The site on small ribosomal subunit protein bS16 from Nitrosomonas europaea posed a problem of mixed chemistry. Its helices carried nonpolar side chains among charged and polar ones, and a neighbouring loop offered backbone groups for hydrogen bonding. The binder, a nanobody, had to suit both. All structures and outcomes here were computed from modelled interfaces, and none was measured.

Target sequence: MVVVRLARGGAKKRPFYSMVVADSRNRRDGKFIERVGFYNPRATGGEESLRIQMDRLTYWQSKGAQLSDTVSRLVKQFGRQQKAAQPQE

Starting nanobody, numbered sequentially rather than by an antibody scheme: ELQLVESGGGLVQAGGSLTVSCAASGFSVSDSWLHWSRQAPGKERELVATIFGEGYTYYADTVKGRFTISRDNAKNTLYLQMNSLKPEDTAMYYCARMALGPGGKTYWGQGTQVTVSG

Here is the predicted structure of the unmutated complex.
Amino acid sequence: MVVVRLARGGAKKRPFYSMVVADSRNRRDGKFIERVGFYNPRATGGEESLRIQMDRLTYWQSKGAQLSDTVSRLVKQFGRQQKAAQPQE
Amino acid sequence: ELQLVESGGGLVQAGGSLTVSCAASGFSVSDSWLHWSRQAPGKERELVATIFGEGYTYYADTVKGRFTISRDNAKNTLYLQMNSLKPEDTAMYYCARMALGPGGKTYWGQGTQVTVSG
Repeated sequence: MVVVRLARGGAKKRPFYSMVVADSRNRRDGKFIERVGFYNPRATGGEESLRIQMDRLTYWQSKGAQLSDTVSRLVKQFGRQQKAAQPQE
Repeated sequence: ELQLVESGGGLVQAGGSLTVSCAASGFSVSDSWLHWSRQAPGKERELVATIFGEGYTYYADTVKGRFTISRDNAKNTLYLQMNSLKPEDTAMYYCARMALGPGGKTYWGQGTQVTVSG
């Protein structure tokens, strides 16, 4: 079964999470099929703390991928945050 | 009993405009993650546009600048305004609701045919 979940990044010294499409039988932080976003709780300045490639996420969901509870919550957050940031000038 | 019913498809000349609609029941479009996808004969279904939250929108590169996704919360209806239509836009257009929560399942409408001639 294909799932969309968070995987903790290992290269940085700061908390950083990749949002990834993976086979549910793989370890959470192991091999994945595609990265479709990230969650950076330490983002500052006008930069997004949460980015989701909506076209890729929608594609995988159309193929039957299941969102984890955490990813579902972050998708809702993304919608709220992106609306607040979208209007410029 | 979620339902999505598309309408407004038809035959349009290249360069023309058309609006397709998706009437929703069983849920509110204002709080839903919704999208339009399309499927041309012999091709895979592809994402066209998505709308979520208080108006976040995303468009496929092939339609950006020509198509606009929108919602009318009072009519509980999703729209896709298509301008500058090309023969390559010919497809069955589907609206869908992305499931967010336990047992997540995408709900699809039956589709409406858009044919662009010339």

Each variant was compared with its parent, the best design up to that point.

The first variant changed Thr57 to Arg in CDR2 and Met98 to Ala in CDR3. The threonine had grazed target Gln86, and the methionine had rested against target Thr58 and Gln61. Predicted affinity rose, and both replacements were kept. Arg57 found no lasting partner, while Ala98 still met Gln61. Binder Gly101, Gly103 and Thr106 gained hydrogen bonds to target Ser72, Gln66 and Gln61, respectively, although binder Ala99 lost its bond to Gln61. Less bulk may have let CDR3 settle, but neither replacement was tested alone.

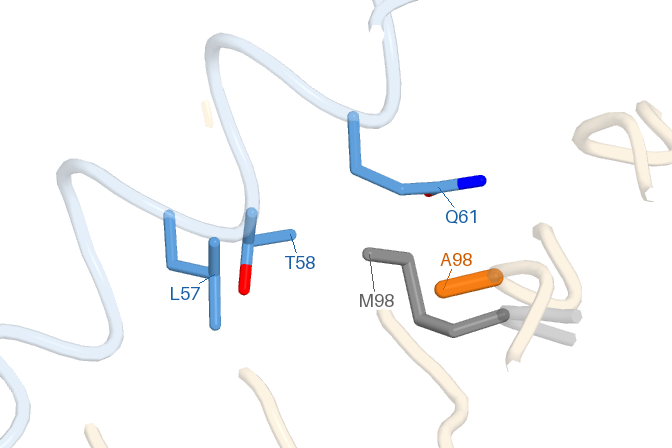
Met98 to Ala, with the old side chain gray, the new one orange, and target Leu57, Thr58 and Gln61 blue. The close-ups each come from a single predicted structure, whose polar contacts are dashed; some don't hold up in repeat predictions, and the text doesn't count them.

Next came Trp33 to Phe in CDR1 and Gly55 to Thr in CDR2. The tryptophan had lain against target Met54, Leu57, Gln61 and Leu67 and hydrogen-bonded to Thr58; the glycine had no steady contact. Computed binding went down sharply. The variant could not be placed reliably on the target, leaving no contacts to explain the loss.

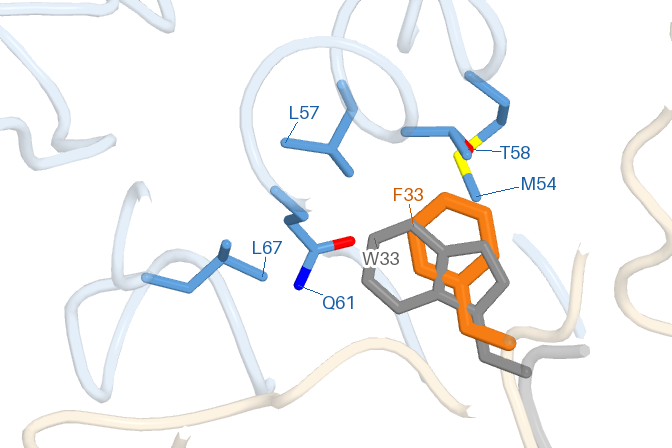
Trp33 to Phe among target Met54, Leu57, Thr58, Gln61 and Leu67.

Gly53 to Ser, at a CDR2 position without a stable partner, was paired with Pro102 to Tyr in CDR3, where proline had touched target Asp69. The modelled interaction got stronger, and this variant became the parent. Ser53 stayed unengaged. Tyr102 lay against target Met1 and Gln66, and its backbone hydrogen-bonded to Asp69 and the Leu67 backbone. Binder framework Glu44 also gained a salt bridge to target Lys63. Closer pairing with the target loop may have helped, though the serine could have contributed indirectly.

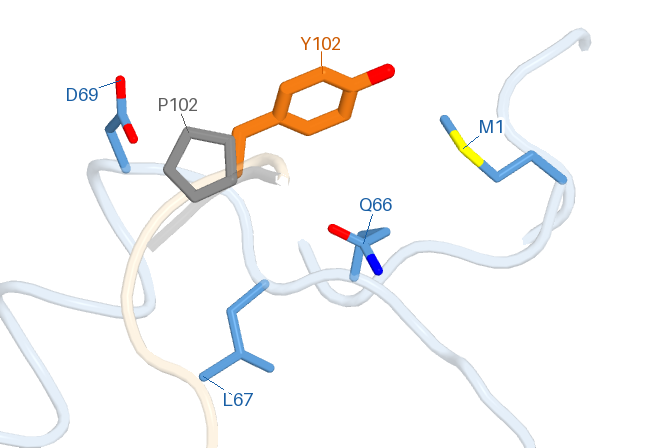
Pro102 to Tyr beside target Met1, Gln66, Leu67 and Asp69.

Val29 to Phe in CDR1 was then combined with Thr106 to Asp in CDR3. The valine had no regular contact, and the threonine by now only brushed target Gln61. Predicted binding was far weaker, and no dependable model of the complex emerged.

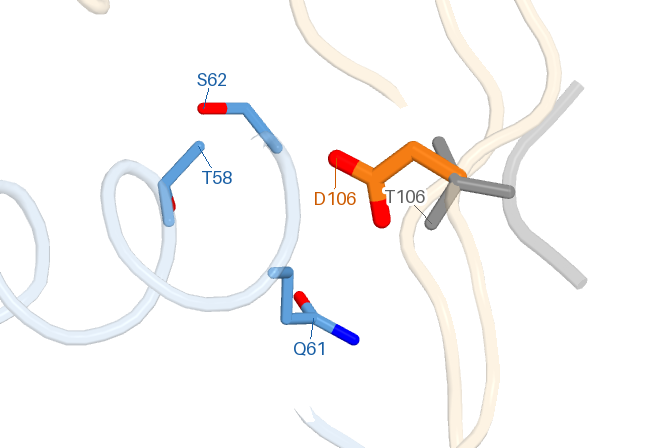
Thr106 to Asp, laid onto the parent's pose near target Thr58, Gln61 and Ser62.

Another variant joined Thr106 to Asp, beside target Gln61, with Ser28 to Thr at an unengaged CDR1 position. Predicted affinity fell steeply, again without a trustworthy binding geometry. Suspicion shifted to the shared aspartate.

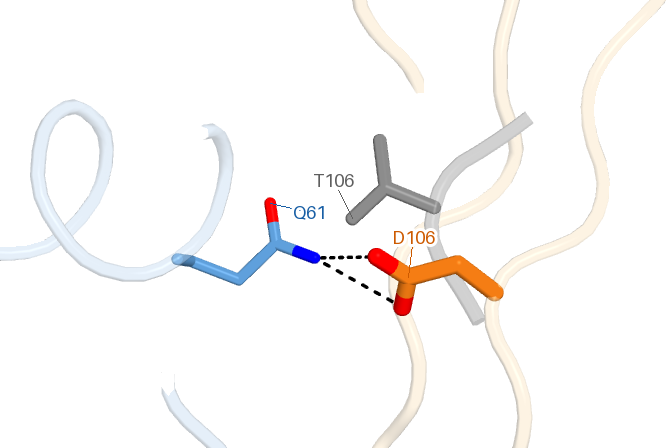
Thr106 to Asp next to target Gln61.

Gly101 to Arg, where the CDR3 backbone had hydrogen-bonded to target Ser72, was also tried with Thr106 to Asp. The modelled interaction got much weaker, and the binder's placement was uncertain. Asp106 was common to all three losses, perhaps because a carboxylate is costly to strip of water without a compensating partner, but it was never isolated.

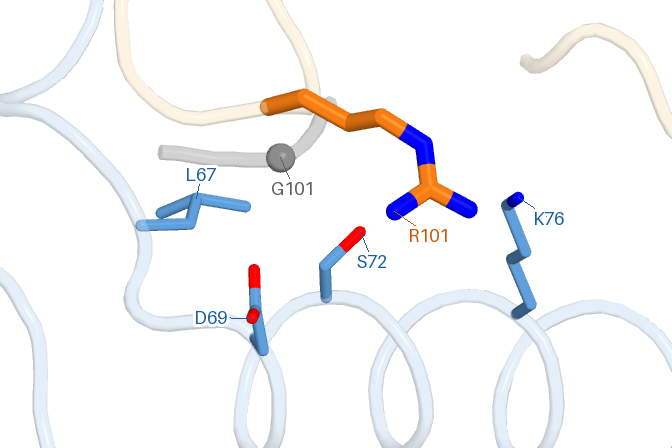
Gly101 to Arg with target Leu67, Asp69, Ser72 and Lys76.

Arg57 to Asn and Tyr102 to His altered a glancing contact with target Gln86 and the tyrosine's hold on the target loop. Computed binding went down. Asn57 had no steady partner, and His102 merely skimmed target Gln66, Leu67 and Asp69, without the backbone hydrogen bonds. The salt bridge to target Lys63 also disappeared. Looser loop pairing was one possible cause, and losing the arginine was another.

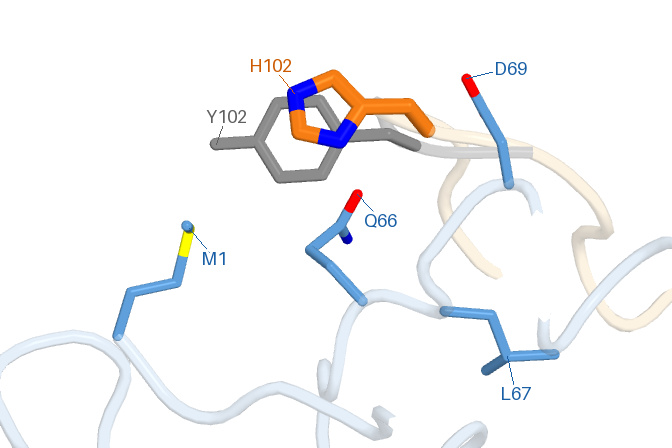
Tyr102 to His near target Met1, Gln66, Leu67 and Asp69.

Within CDR2, Arg57 to Lys accompanied Tyr58 to Val; the old residues had grazed target Gln86 and leaned on target Met54, respectively. Predicted binding was weaker. Lys57 kept the light touch, while Val58 met target Asp55 instead. Binder Trp33 and Leu47 also lost Met54, suggesting a cost for uncovering that nonpolar side chain.

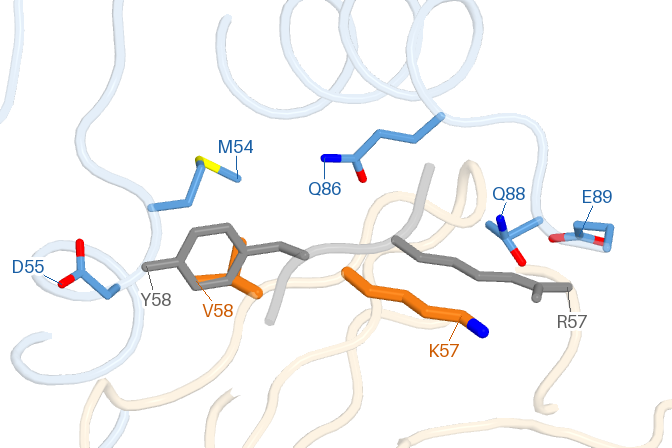
Tyr58 to Val and Arg57 to Lys with target Met54, Asp55 and Gln86.

Trp33 to Leu was tested alone, replacing an indole that in this parent touched target Met54, Leu57, Gln61, Leu67 and Val75. Predicted affinity rose, and the leucine was carried forward. Leu33 only just reached Val75, so the contacts did not explain the gain. The large ring may have crowded the interface, a problem phenylalanine need not have solved.

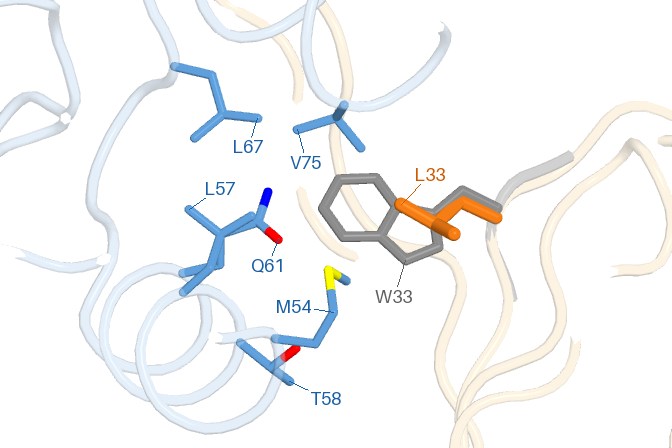
Trp33 to Leu among target Met54, Leu57, Gln61, Leu67 and Val75.

In CDR3, Tyr102 to Pro was combined with Gly104 to Ala. The tyrosine had paired with the target loop, and the glycine backbone had bonded to target Gln66. Computed binding was about unchanged, and the parent stayed. Pro102 touched target Asp69, and Ala104 brushed Gln66. Losing those hydrogen bonds at no clear cost argued against Tyr102 being essential.

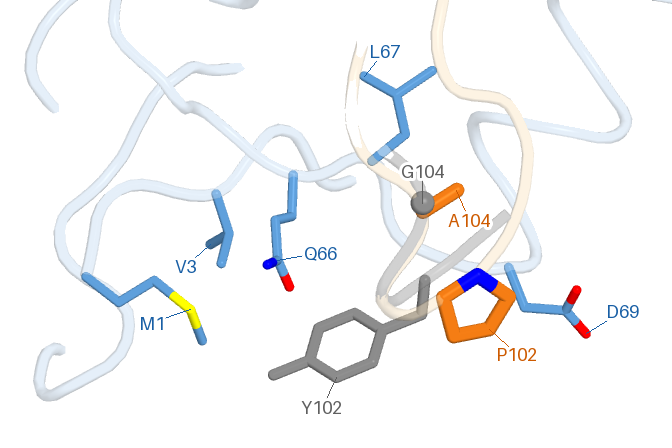
Tyr102 to Pro and Gly104 to Ala beside target Met1, Val3, Gln66, Leu67 and Asp69.

Thr106 to Ser removed a methyl group from a residue in marginal contact with target Gln61. Predicted affinity held level, and the replacement was not adopted. Serine made the same faint contact, suggesting that either small, neutral side chain would serve.

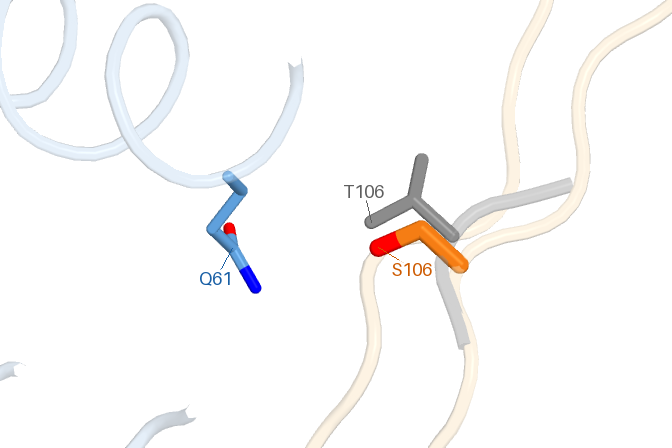
Thr106 to Ser alongside target Gln61.

His35 to Ile in CDR1 came with Arg57 to Lys. The histidine had sat against target Thr58, and the arginine had skimmed target Gln86. The modelled interaction got weaker. Ile35 still met Thr58, but Lys57 had no stable contact, and binder Gly103 lost its hydrogen bond to target Gln66. Either replacement could have been responsible.

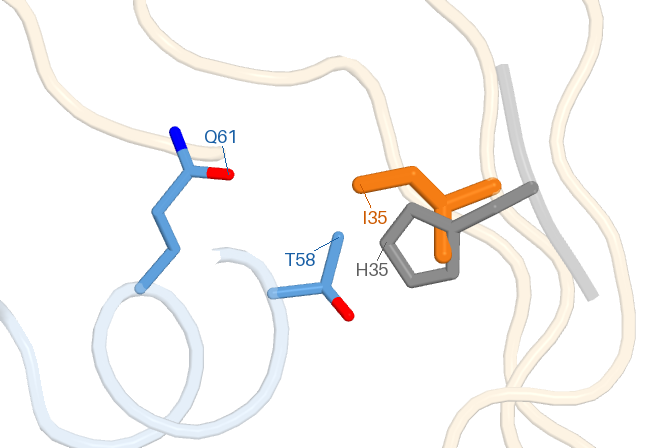
His35 to Ile facing target Thr58 and Gln61.

Glu54 to Ser in CDR2 was paired with Gly101 to Arg. The glutamate had lain against target Gly79 and Arg80, and the glycine backbone had bonded to target Ser72. Computed binding went up, making this the parent. Ser54 hydrogen-bonded to the Gly79 backbone and touched target Arg80 and Lys83. Arg101 preserved the bond to Ser72, and binder Leu100 added another through its backbone. A short hydroxyl side chain plausibly suited the close approach to the helix, although the credit could not be divided. The tolerated Arg101 further implicated Asp106 in the earlier loss.

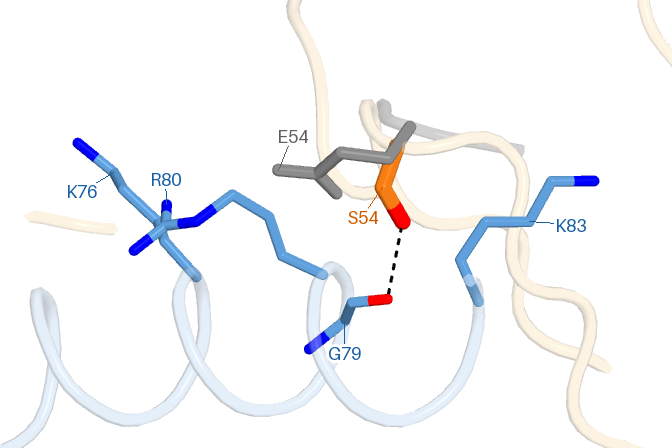
Glu54 to Ser near target Lys76, Gly79, Arg80 and Lys83.

Tyr56 to Thr replaced a CDR2 ring that had stretched across target Gly79, Gln82, Lys83 and Gln86. Predicted affinity fell a long way. Thr56 touched Gln82 and hydrogen-bonded to the Gly79 backbone, apparently too little to make up for the ring's broad coverage.

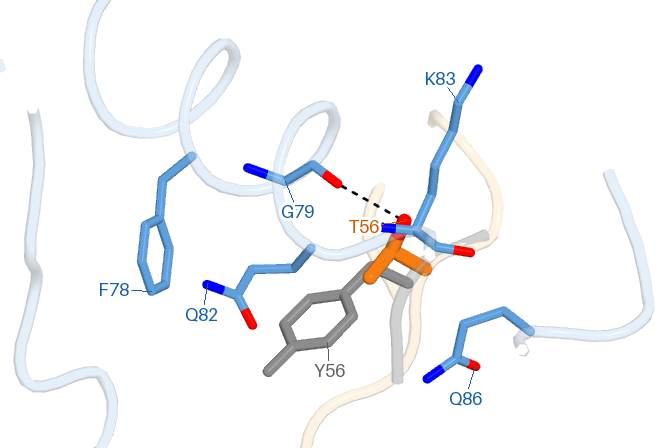
Tyr56 to Thr with target Phe78, Gly79, Gln82, Lys83 and Gln86.

Tyr56 to Phe removed only the hydroxyl from that ring on the target helix. Predicted binding was much the same, and tyrosine was retained. Phe56 covered the same residues, indicating that the aromatic surface mattered more than the hydroxyl.

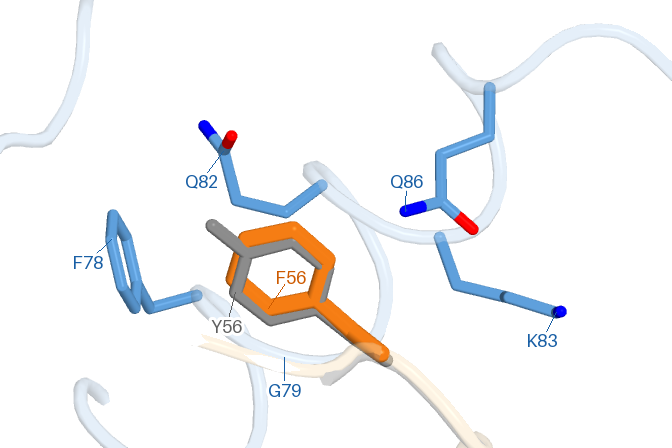
Tyr56 to Phe against target Phe78, Gly79, Gln82, Lys83 and Gln86.

Gly104 to Phe added a ring where the binder backbone had bonded to target Gln66. The modelled interaction held steady, leaving the parent in place. Phe104 scarcely reached Gln66, while binder Arg101 and Tyr102 lost their bonds to target Ser72 and Leu67. Individual CDR3 hydrogen bonds again seemed dispensable.

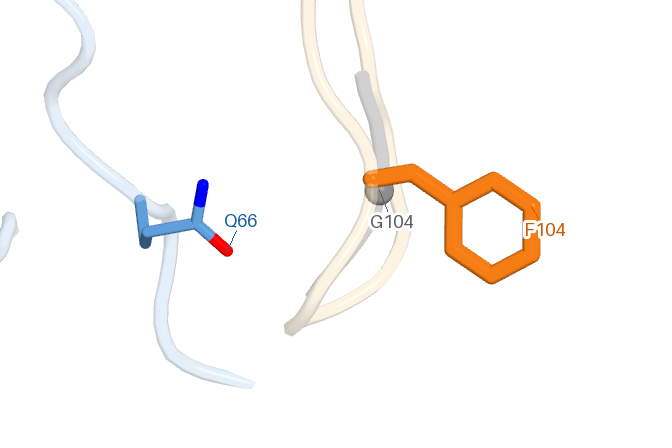
Gly104 to Phe beside target Gln66.

Phe52 to Tyr and Ser54 to Trp were made together in CDR2. The phenylalanine had contacted target Met54, Phe78 and Gly79, and the serine had bonded to Gly79. Computed binding went far down. The binder shifted: Tyr52 hydrogen-bonded to target Thr58 and Gln61, Trp54 lay on target Met54, Val75 and Gly79, and binder Leu47 left target Met54 and Asp55. Added polarity, added bulk or both probably disfavored the earlier fit.

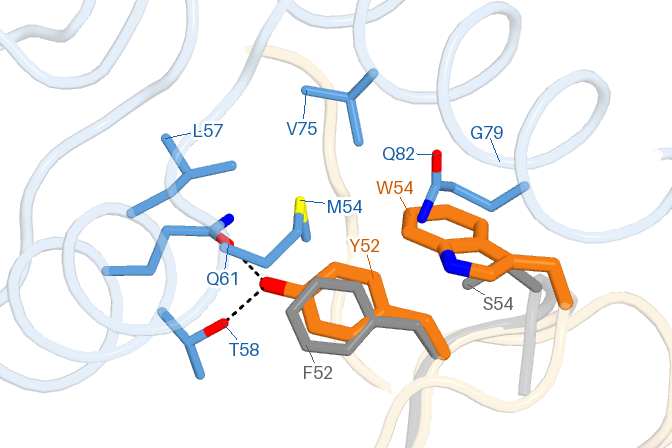
Phe52 to Tyr and Ser54 to Trp, with the parent laid onto the variant's pose near target Met54, Thr58, Gln61, Val75 and Gly79.

Tyr56 to Phe was revisited with Ala98 to Gly. The tyrosine had covered target Gly79, Gln82, Lys83 and Gln86, and the alanine had lightly touched target Gln61. Predicted binding was much weaker. Phe56 kept only Gln82 and Lys83, and Gly98 had no lasting contact. Since Phe56 alone had been neutral, the glycine or the combination was the likely cause, perhaps through a more flexible CDR3 base.

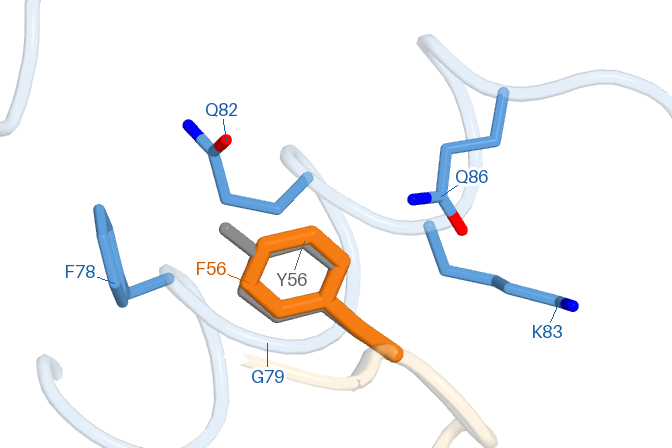
Tyr56 to Phe near target Phe78, Gly79, Gln82, Lys83 and Gln86.

The best design overall carried Trp33 to Leu, Gly53 to Ser, Glu54 to Ser, Thr57 to Arg, Met98 to Ala, Gly101 to Arg and Pro102 to Tyr. Its predicted binding was far stronger than that of the starting nanobody, and its interface was modelled with confidence.

Final sequence: ELQLVESGGGLVQAGGSLTVSCAASGFSVSDSLLHWSRQAPGKERELVATIFSSGYRYYADTVKGRFTISRDNAKNTLYLQMNSLKPEDTAMYYCARAALRYGGKTYWGQGTQVTVSG

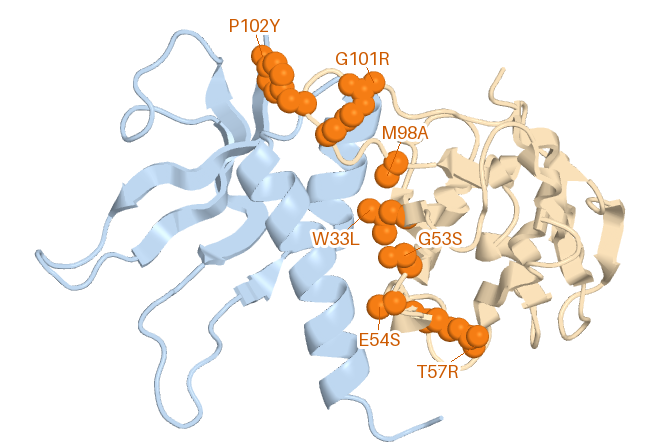
The final complex, with the target pale blue, the binder pale orange and the side chains that differ from the start as orange spheres.

The predictions favored a binder that covered the target helices with nonpolar surface: Leu47, Phe52 and Tyr58 around target Met54 and, most clearly, a Tyr or Phe ring at binder position 56 over target Gly79 to Gln86. They preferred Leu to Trp at binder position 33 and, on evidence from paired replacements, favored a small hydroxyl side chain at 54, Ala at 98, His at 35 against target Thr58, and Arg at 57 despite its scant contact. Binder residues 99 to 104 met target Gln61, Gln66, Leu67, Asp69 and Ser72 largely through backbone hydrogen bonds and allowed some side-chain variety. The predictions argued directly against Thr at binder position 56 and, by inference, against Asp at 106, Gly at 98, Val at 58, and the pairings of Phe33 with Thr55 and Tyr52 with Trp54.